Designing a minibinder against a DUF4262 domain-containing protein

How can a small protein cover a surface that mixes oily and charged groups? This site, on a DUF4262 domain-containing protein from Xanthomonadaceae, presents a strand edge, a phenylalanine and two prolines alongside arginines and an aspartate. A binder must shield the nonpolar parts while leaving the polar ones access to water or suitable partners.

Target sequence: MEQRILDNVEKFGCHITSVFDPSQNKQPFSYSIGLAKTLGIPEVIVVGVRSGLGSALINRYMERARNGEFFVAGLPYMGFLEGFPVQFRQVLEVHRETYMLSATWFHGGTDYAALQIVYPTLGGVWPWDPDASDDVRQSQQLLDGAGIST

Starting binder, 91 residues: MREFLREKAREVLEAYKRQFGEENSSGLVKVVVEDENGNLIKEVLFDFGKNEEKVLKDGKPVDPSDLEVQNYLIELDSLGREVLIVTLRER

The predicted pose of the binder on its target:
């Protein structure tokens, strides 16, 4: 496992890990490993989607970052999802420790920048919106704890 | 041992199907068994859609009662199919 991560980081600039743990009350998630070292950009995590879409979003992030694009938390970005924006949110240290285990292993601790890629519902509702249902909030758990948008 | 590993694979597959629906499942689960130091002992790929299994590694004997789940992952195979991964480790 660990050697595969190191090999992928060397060959492709990152490794993508997808997690589905039925023993915990967490949604499935995918995250990058190595981007902070290879490209000097935040690692990214996406929560609540199947691994195929998670990988696609992370690869798109890496591609656009390689083309010189910078992503600012709280701003909407088109081109990740057909017809819908995404936004980026900070990932608190505690969630780097409990979600992004292999990235924390890779960096020797939690001292790396990380962003969550956040997507809206088909109706354009974000998990932080006042009218977001409990189902919407639970399906895409926010990892920023800071609540920039409320 | 094989039956134990198959049941572990079935458990995670059933959980995946409950959350995402049977039509969205590949039916593929790999069970990995490691010793207490993380060295690979056994590796079996279960294909529940075809009712088949493929032994990729079958090392030293291990007592199922000594095993604990280490992690649950998903990997994509060369055809882009989701393979659920359950890693067990000796105490």
């Amino acid at each position: 496992m660990e050697q595969r991560i190191l090999d992928n980081v060397e060959k492709f600039g990152c490794h993508i890990t997808s997690v589905f743990d039925p023993s915990q009350n967490k949604q499935p998630f995918s995250y990058s490993i190595g981007l902070a070292k290879t490209l000097g950009i935040p690692e990214v995590i996406v929560v609540g989607v199947r691994s195929g879409l998670g990988s696609a979003l992370i690869n798109r992030y890496m591609e656009r970052a390689r083309n010189g694009e910078f992503f600012v938390a709280g701003l909407p970005y088109m081109g990740f999802l057909e017809g819908f924006p995404v936004q980026f949110r900070q990932v608190l240290e505690v969630h780097r420790e409990t979600y992004m285990l292999s990235a924390t292993w890779f960096h020797g601790g939690t001292d790396y920048a990380a962003l969550q890629i956040v997507y809206p519902t088909l109706g354009g509702v974000w998990p932080w919106d006042p009218d977001a249902s409990d189902d919407v909030r639970q399906s895409q758990q926010l990892l920023d704890g800071a609540g920039i948008s409320t | 041992m094989r039956e134990f590993l198959r049941e572990k694979a079935r458990e995670v597959l059933e959980a995946y199907k409950r959350q995402f629906g049977e039509e969205n499942s590949s039916g593929l689960v790999k069970v990995v068994v490691e010793d207490e130091n993380g060295n690979l002992i056994k590796e079996v790929l279960f294909d529940f859609g075809k009712n088949e299994e493929k032994v990729l590694k079958d090392g030293k004997p291990v007592d199922p009662s000594d095993l604990e789940v280490q992690n649950y992952l998903i990997e994509l195979d060369s055809l882009g199919r989701e393979v659920l991964i359950v890693t067990l480790r000796e105490r």

The binder approaches with helix 1, the loop after it, and strands 4 and 5. Both chains have a Phe20, so each is identified by its owner. All structures here, and every gain, loss or tie, are computed estimates rather than measurements.

1. What does Q19I do in binder helix 1, where Gln19 hydrogen-bonds to target Gln27? Prediction: The candidate is expected to be a much stronger binder and becomes the current lead. Ile19 trades the hydrogen bond for packing against target Phe20 and Pro28. Binder Phe20 gains contact with target Gly48 and Val49, although some contacts go, including binder Tyr16's bond to target Arg50. Covering nonpolar surface probably outweighs the lost polar bonds.

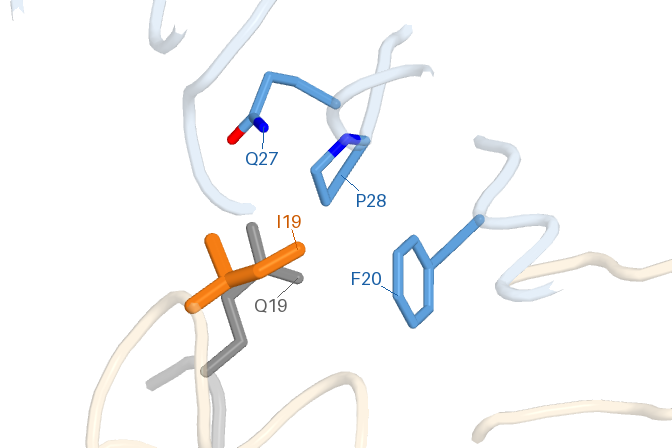
Q19I with target Phe20, Gln27 and Pro28; in close-ups the old side chain is gray, the new one orange and target residues blue. Here and below, any dashes link polar atoms that lie close in one sampled model; the discussion ignores those that don't recur across predictions.

2. In binder strand 4, Tyr72 lies against target Phe20, Asp21 and Pro22. What follows from Y72F, which removes its hydroxyl? Prediction: The change is computed to be unfavorable. Phe72 keeps the same neighbors and binder Glu82 gains a salt bridge to target Arg50, but binder Val12 loses target Phe20. The hydroxyl may help settle the ring in these partly polar surroundings.

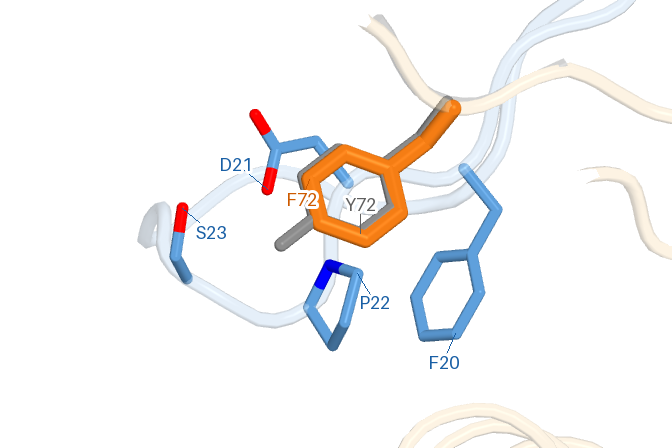
Y72F beside target Phe20, Asp21, Pro22 and Ser23.

3. How does Y72H fare, placing a smaller, polar ring where binder Tyr72 meets target Phe20, Asp21 and Pro22? Prediction: This candidate is predicted to bind far worse. His72 touches the same residues, so the contacts alone do not explain the drop. Its ring may cover them less fully.

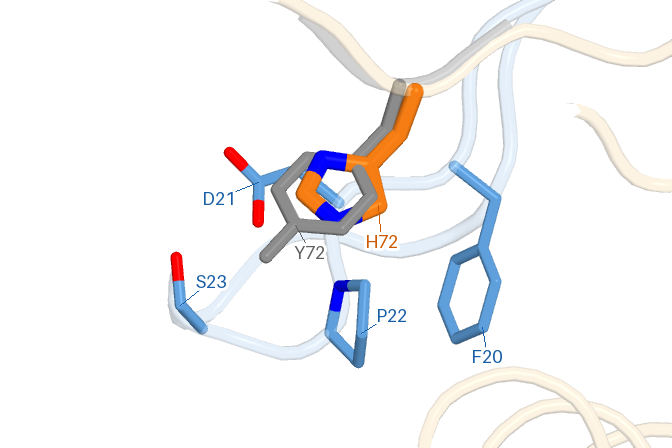
Y72H beside target Phe20, Asp21, Pro22 and Ser23.

4. Binder Leu73, also in strand 4, rests on target Met1. What is the effect of L73M? Prediction: A weaker binder is expected. Met73 keeps that contact and also reaches target Thr17. The extra reach may not repay the cost of ordering a more flexible side chain.

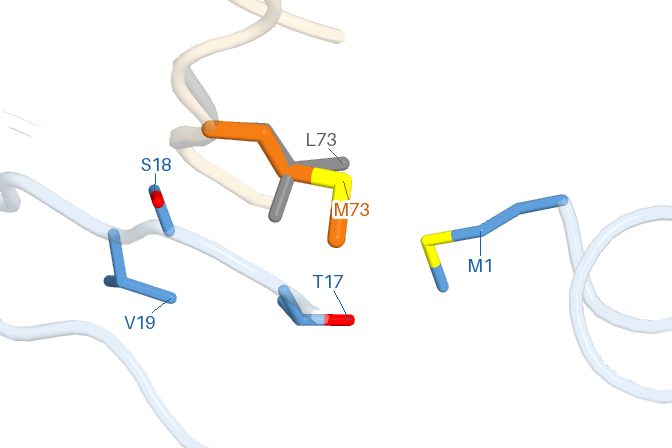
L73M with target Met1, Thr17, Ser18 and Val19.

5. What happens with A15E in binder helix 1, where Ala15 touches target Phe20? Prediction: The change is predicted to be damaging. Glu15 contacts both Phe20 and Pro22 of the target, but neither can pair with its charge. Partly removing a carboxylate from water is the likely cost.

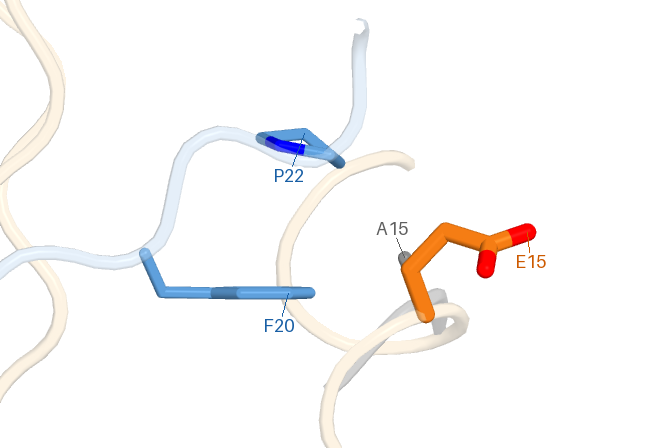
A15E with target Phe20 and Pro22.

6. Leu76 in binder strand 4 only grazes target Ser51. How does L76Q compare? Prediction: It is computed to be favorable, and this candidate becomes the current lead, carrying Q19I+L76Q. Gln76 merely brushes target Ser51 and Gly52, so no firm new contact explains the gain. An amide may suit this polar rim better than a hydrocarbon.

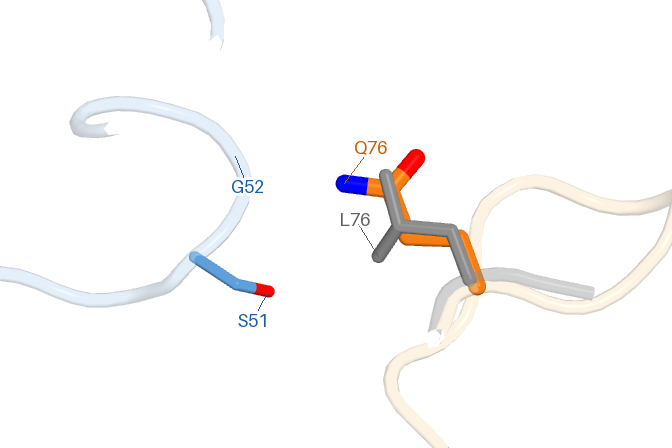
L76Q near target Ser51 and Gly52.

7. What comes of Y72W, which enlarges the binder ring lying on target Phe20, Asp21 and Pro22? Prediction: The change is predicted to be tolerated, about level with the current lead, which keeps Tyr72. Trp72 preserves the packing, hydrogen-bonds to target Asp21 and forms a backbone-to-backbone bond with target Phe20. These additions bring no net gain, but the results so far suggest a preference for a large ring bearing a polar group.

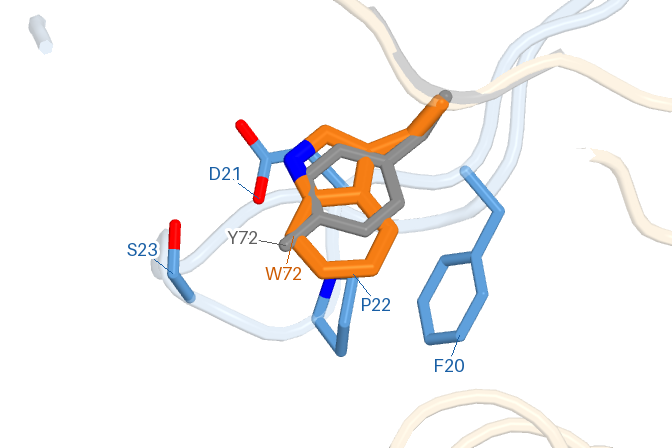
Y72W beside target Phe20, Asp21, Pro22 and Ser23.

8. Glu75 in binder strand 4 forms a salt bridge with target Arg4. What does E75F do? Prediction: It is expected to give a much weaker binder. Phe75 hardly reaches the arginine. An aromatic ring can stack against a positive group, but here the salt bridge seems to be lost with nothing to replace it.

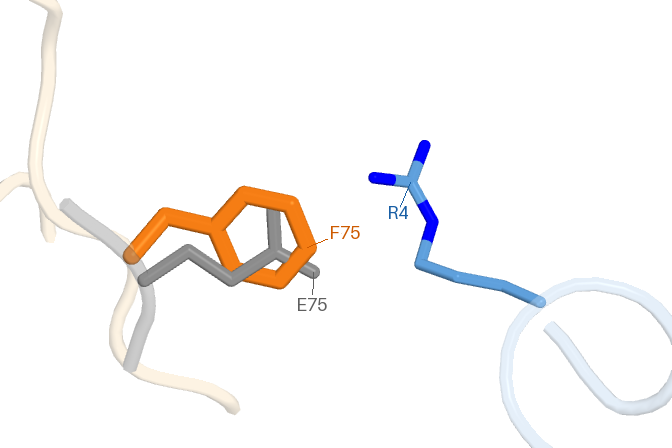
E75F with target Arg4.

9. With Gln76 now in the binder, how does Y72F perform at the tyrosine contacting target Phe20, Asp21 and Pro22? Prediction: Again the candidate is predicted to bind worse. Phe72 retains those partners, so the contacts offer no clear cause. The repeat supports a role for the hydroxyl, although no specific bond to it is identified.

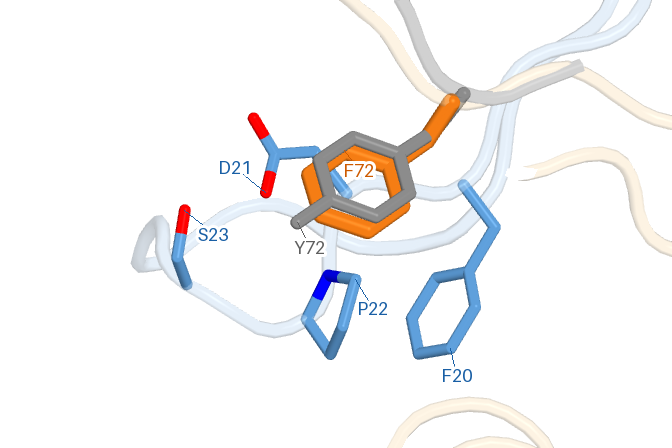
Y72F with target Phe20, Asp21, Pro22 and Ser23.

10. Binder Gln76 sits lightly against target Ser51 and Gly52. What results from Q76Y? Prediction: The change is computed to be highly unfavorable. The binder can no longer be placed reliably, so its contacts are unknown. A rigid ring may be too bulky where leucine and glutamine both fit.

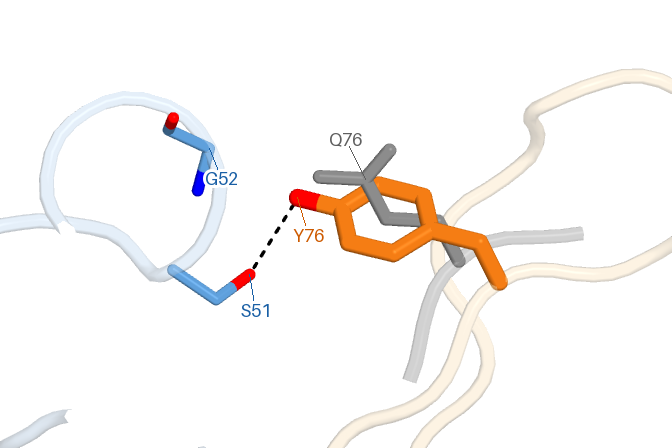
Q76Y near target Ser51 and Gly52.

11. How does E75K affect the design, reversing the binder charge that pairs with target Arg4? Prediction: It is predicted to be severely damaging, and no dependable binding arrangement emerges. Lysine would put a positive charge opposite the arginine, plausibly turning attraction into repulsion.

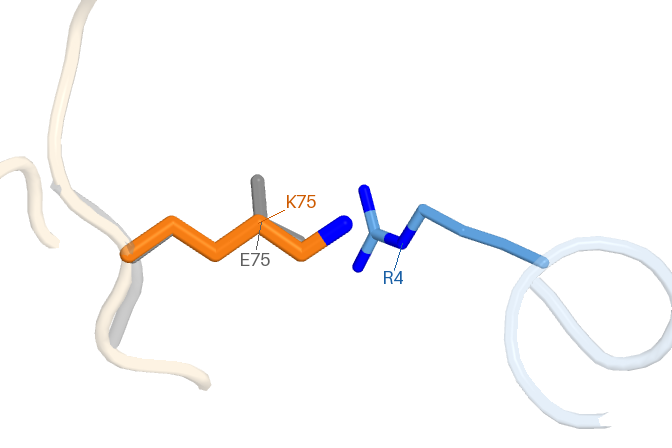
E75K with target Arg4, the variant laid onto the earlier design's pose.

12. What about E75T, which puts a strand-friendly residue in place of the binder glutamate bridging to target Arg4? Prediction: A far weaker binder is expected. Thr75 makes no consistent contact with the target. Short and uncharged, it probably cannot stand in for the ion pair, however well it suits a strand.

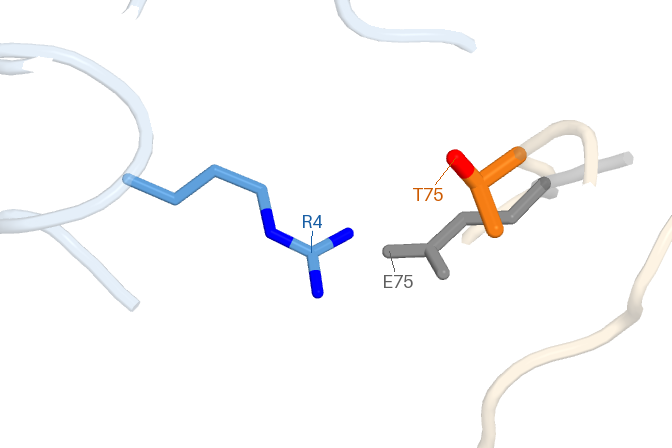
E75T with target Arg4.

13. Tyr16 in binder helix 1 leans on target Phe20. How does Y16I turn out? Prediction: The candidate is predicted to bind much worse, and its position on the target is uncertain. Isoleucine is hydrophobic, but its branched shape may fail to reproduce a flat ring's packing against the target or within the binder.

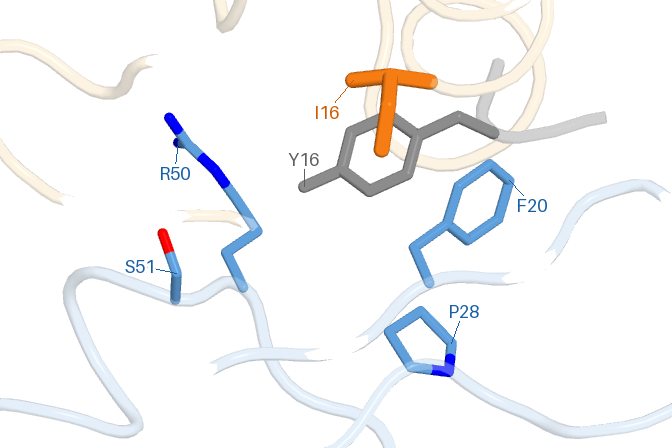
Y16I with target Phe20, Pro28, Arg50 and Ser51.

14. What is the outcome of E75P at the binder's salt bridge to target Arg4? Prediction: This change is computed to be strongly unfavorable, with no trustworthy placement of the binder. Proline removes the charge and a backbone NH. It may also distort strand 4 right beside binder Ile74, whose backbone pairs with target Ser18.

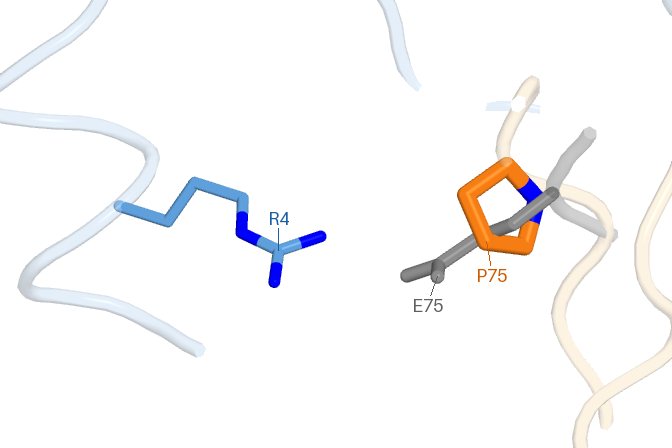
E75P with target Arg4.

15. E75D shortens the binder's acidic partner for target Arg4 by one carbon. How does it compare? Prediction: It is predicted to be very damaging. Asp75 still forms the salt bridge, but contacts shift elsewhere. Binder Ala15 and Ile19 leave target Phe20, and binder Val12 leaves target Pro22. New contacts, including binder Leu84 with target Phe20, apparently do not compensate. The shorter reach may pull the interface out of alignment, suggesting that length matters as well as charge.

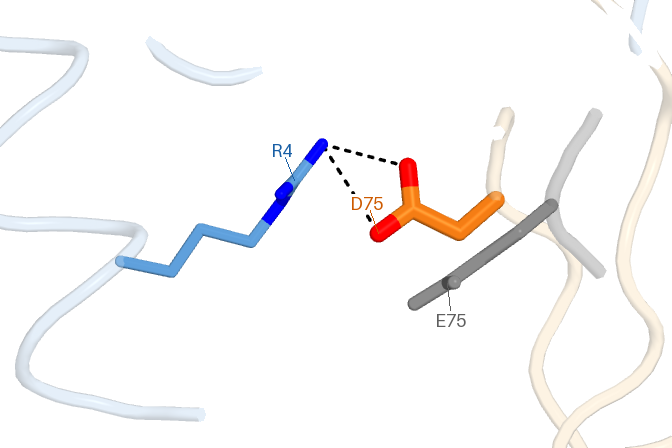
E75D with target Arg4.

16. Binder Phe20, in helix 1, nestles against target Pro28, Gly48, Val49 and Arg50. What does F20E do there? Prediction: The candidate is expected to be a far weaker binder. The binder shifts, and Glu20 touches only target Arg50, without a salt bridge. Binder Ala15 and Ile19 lose target Phe20, while binder Lys30 comes near the like-charged target Arg4. The ring probably serves as an anchor that a carboxylate cannot replace.

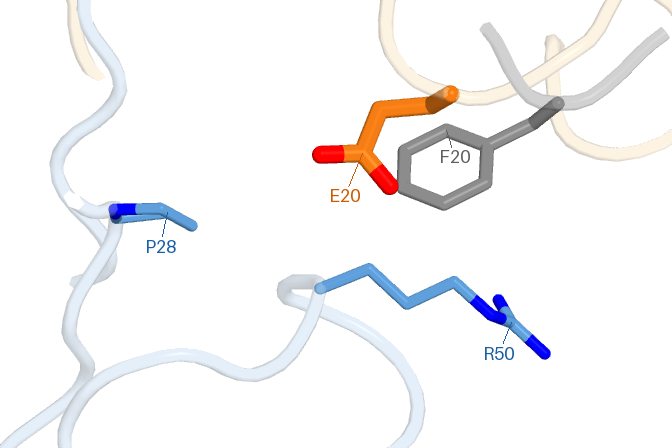
F20E with target Pro28 and Arg50, the old binder laid onto the new pose.

17. Val12 in binder helix 1 contacts target Phe20 and Pro22. What follows from V12W? Prediction: Much worse binding is predicted. Trp12 keeps target Pro22 and hydrogen-bonds to the backbone of target Phe20, but no longer packs against that residue. Binder Ile74 also loses target Val19. The large indole may disturb the close fit nearby.

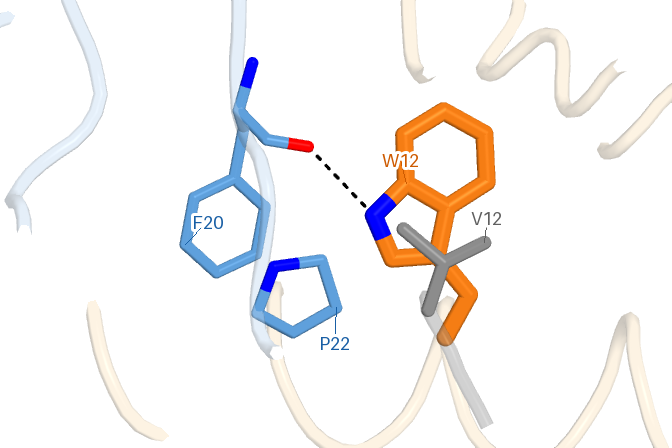
V12W with target Phe20 and Pro22.

18. How does F20D fare, putting a short acid where binder Phe20 meets target Pro28, Gly48, Val49 and Arg50? Prediction: The change is computed to be very unfavorable, and the binding arrangement is unresolved. As with glutamate, a nearby arginine seems insufficient to make up for losing the ring's broad packing surface.

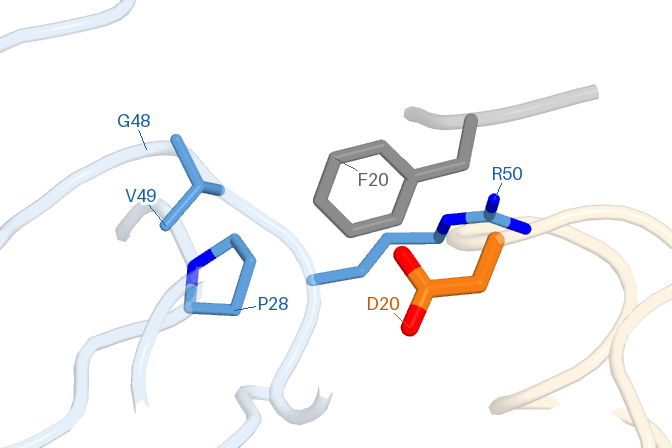
F20D with target Pro28, Gly48, Val49 and Arg50.

The best design overall is candidate 6, carrying Q19I+L76Q. It is predicted to bind far better than the starting design, with a confidently modelled interface.

Final sequence: MREFLREKAREVLEAYKRIFGEENSSGLVKVVVEDENGNLIKEVLFDFGKNEEKVLKDGKPVDPSDLEVQNYLIEQDSLGREVLIVTLRER

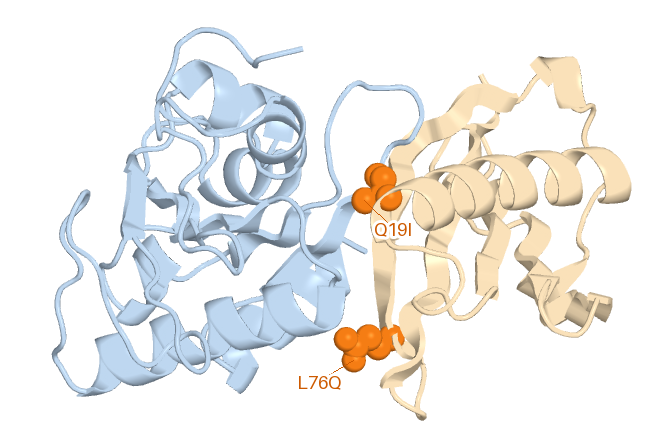
The final complex, with the target pale blue, the binder pale orange and side chains that differ from the start as orange spheres.

What does this target want from a binder? The predictions favor a close-fitting, largely nonpolar face around target Phe20, Pro22 and Pro28. In binder helix 1, that means compact Val12 and Ala15, aromatic Tyr16, hydrophobic Ile19, and a Phe20 ring that extends to target Arg50. In binder strand 4, they favor tyrosine or tryptophan at 72, leucine over methionine at 73, glutamine at 76, and glutamate at 75 to reach target Arg4. Binder Ile74 pairs with the target strand, Asn24 touches target Arg50, and Glu82 hydrogen-bonds to target Ser51, though these three positions are untested.

The predictions argue against acids at binder positions 15 and 20, bulky rings at 12 and 76, isoleucine at 16, phenylalanine or histidine at 72, and every tested replacement for Glu75, even aspartate. Well-matched shape and chemistry appear to count for more than simply adding contacts.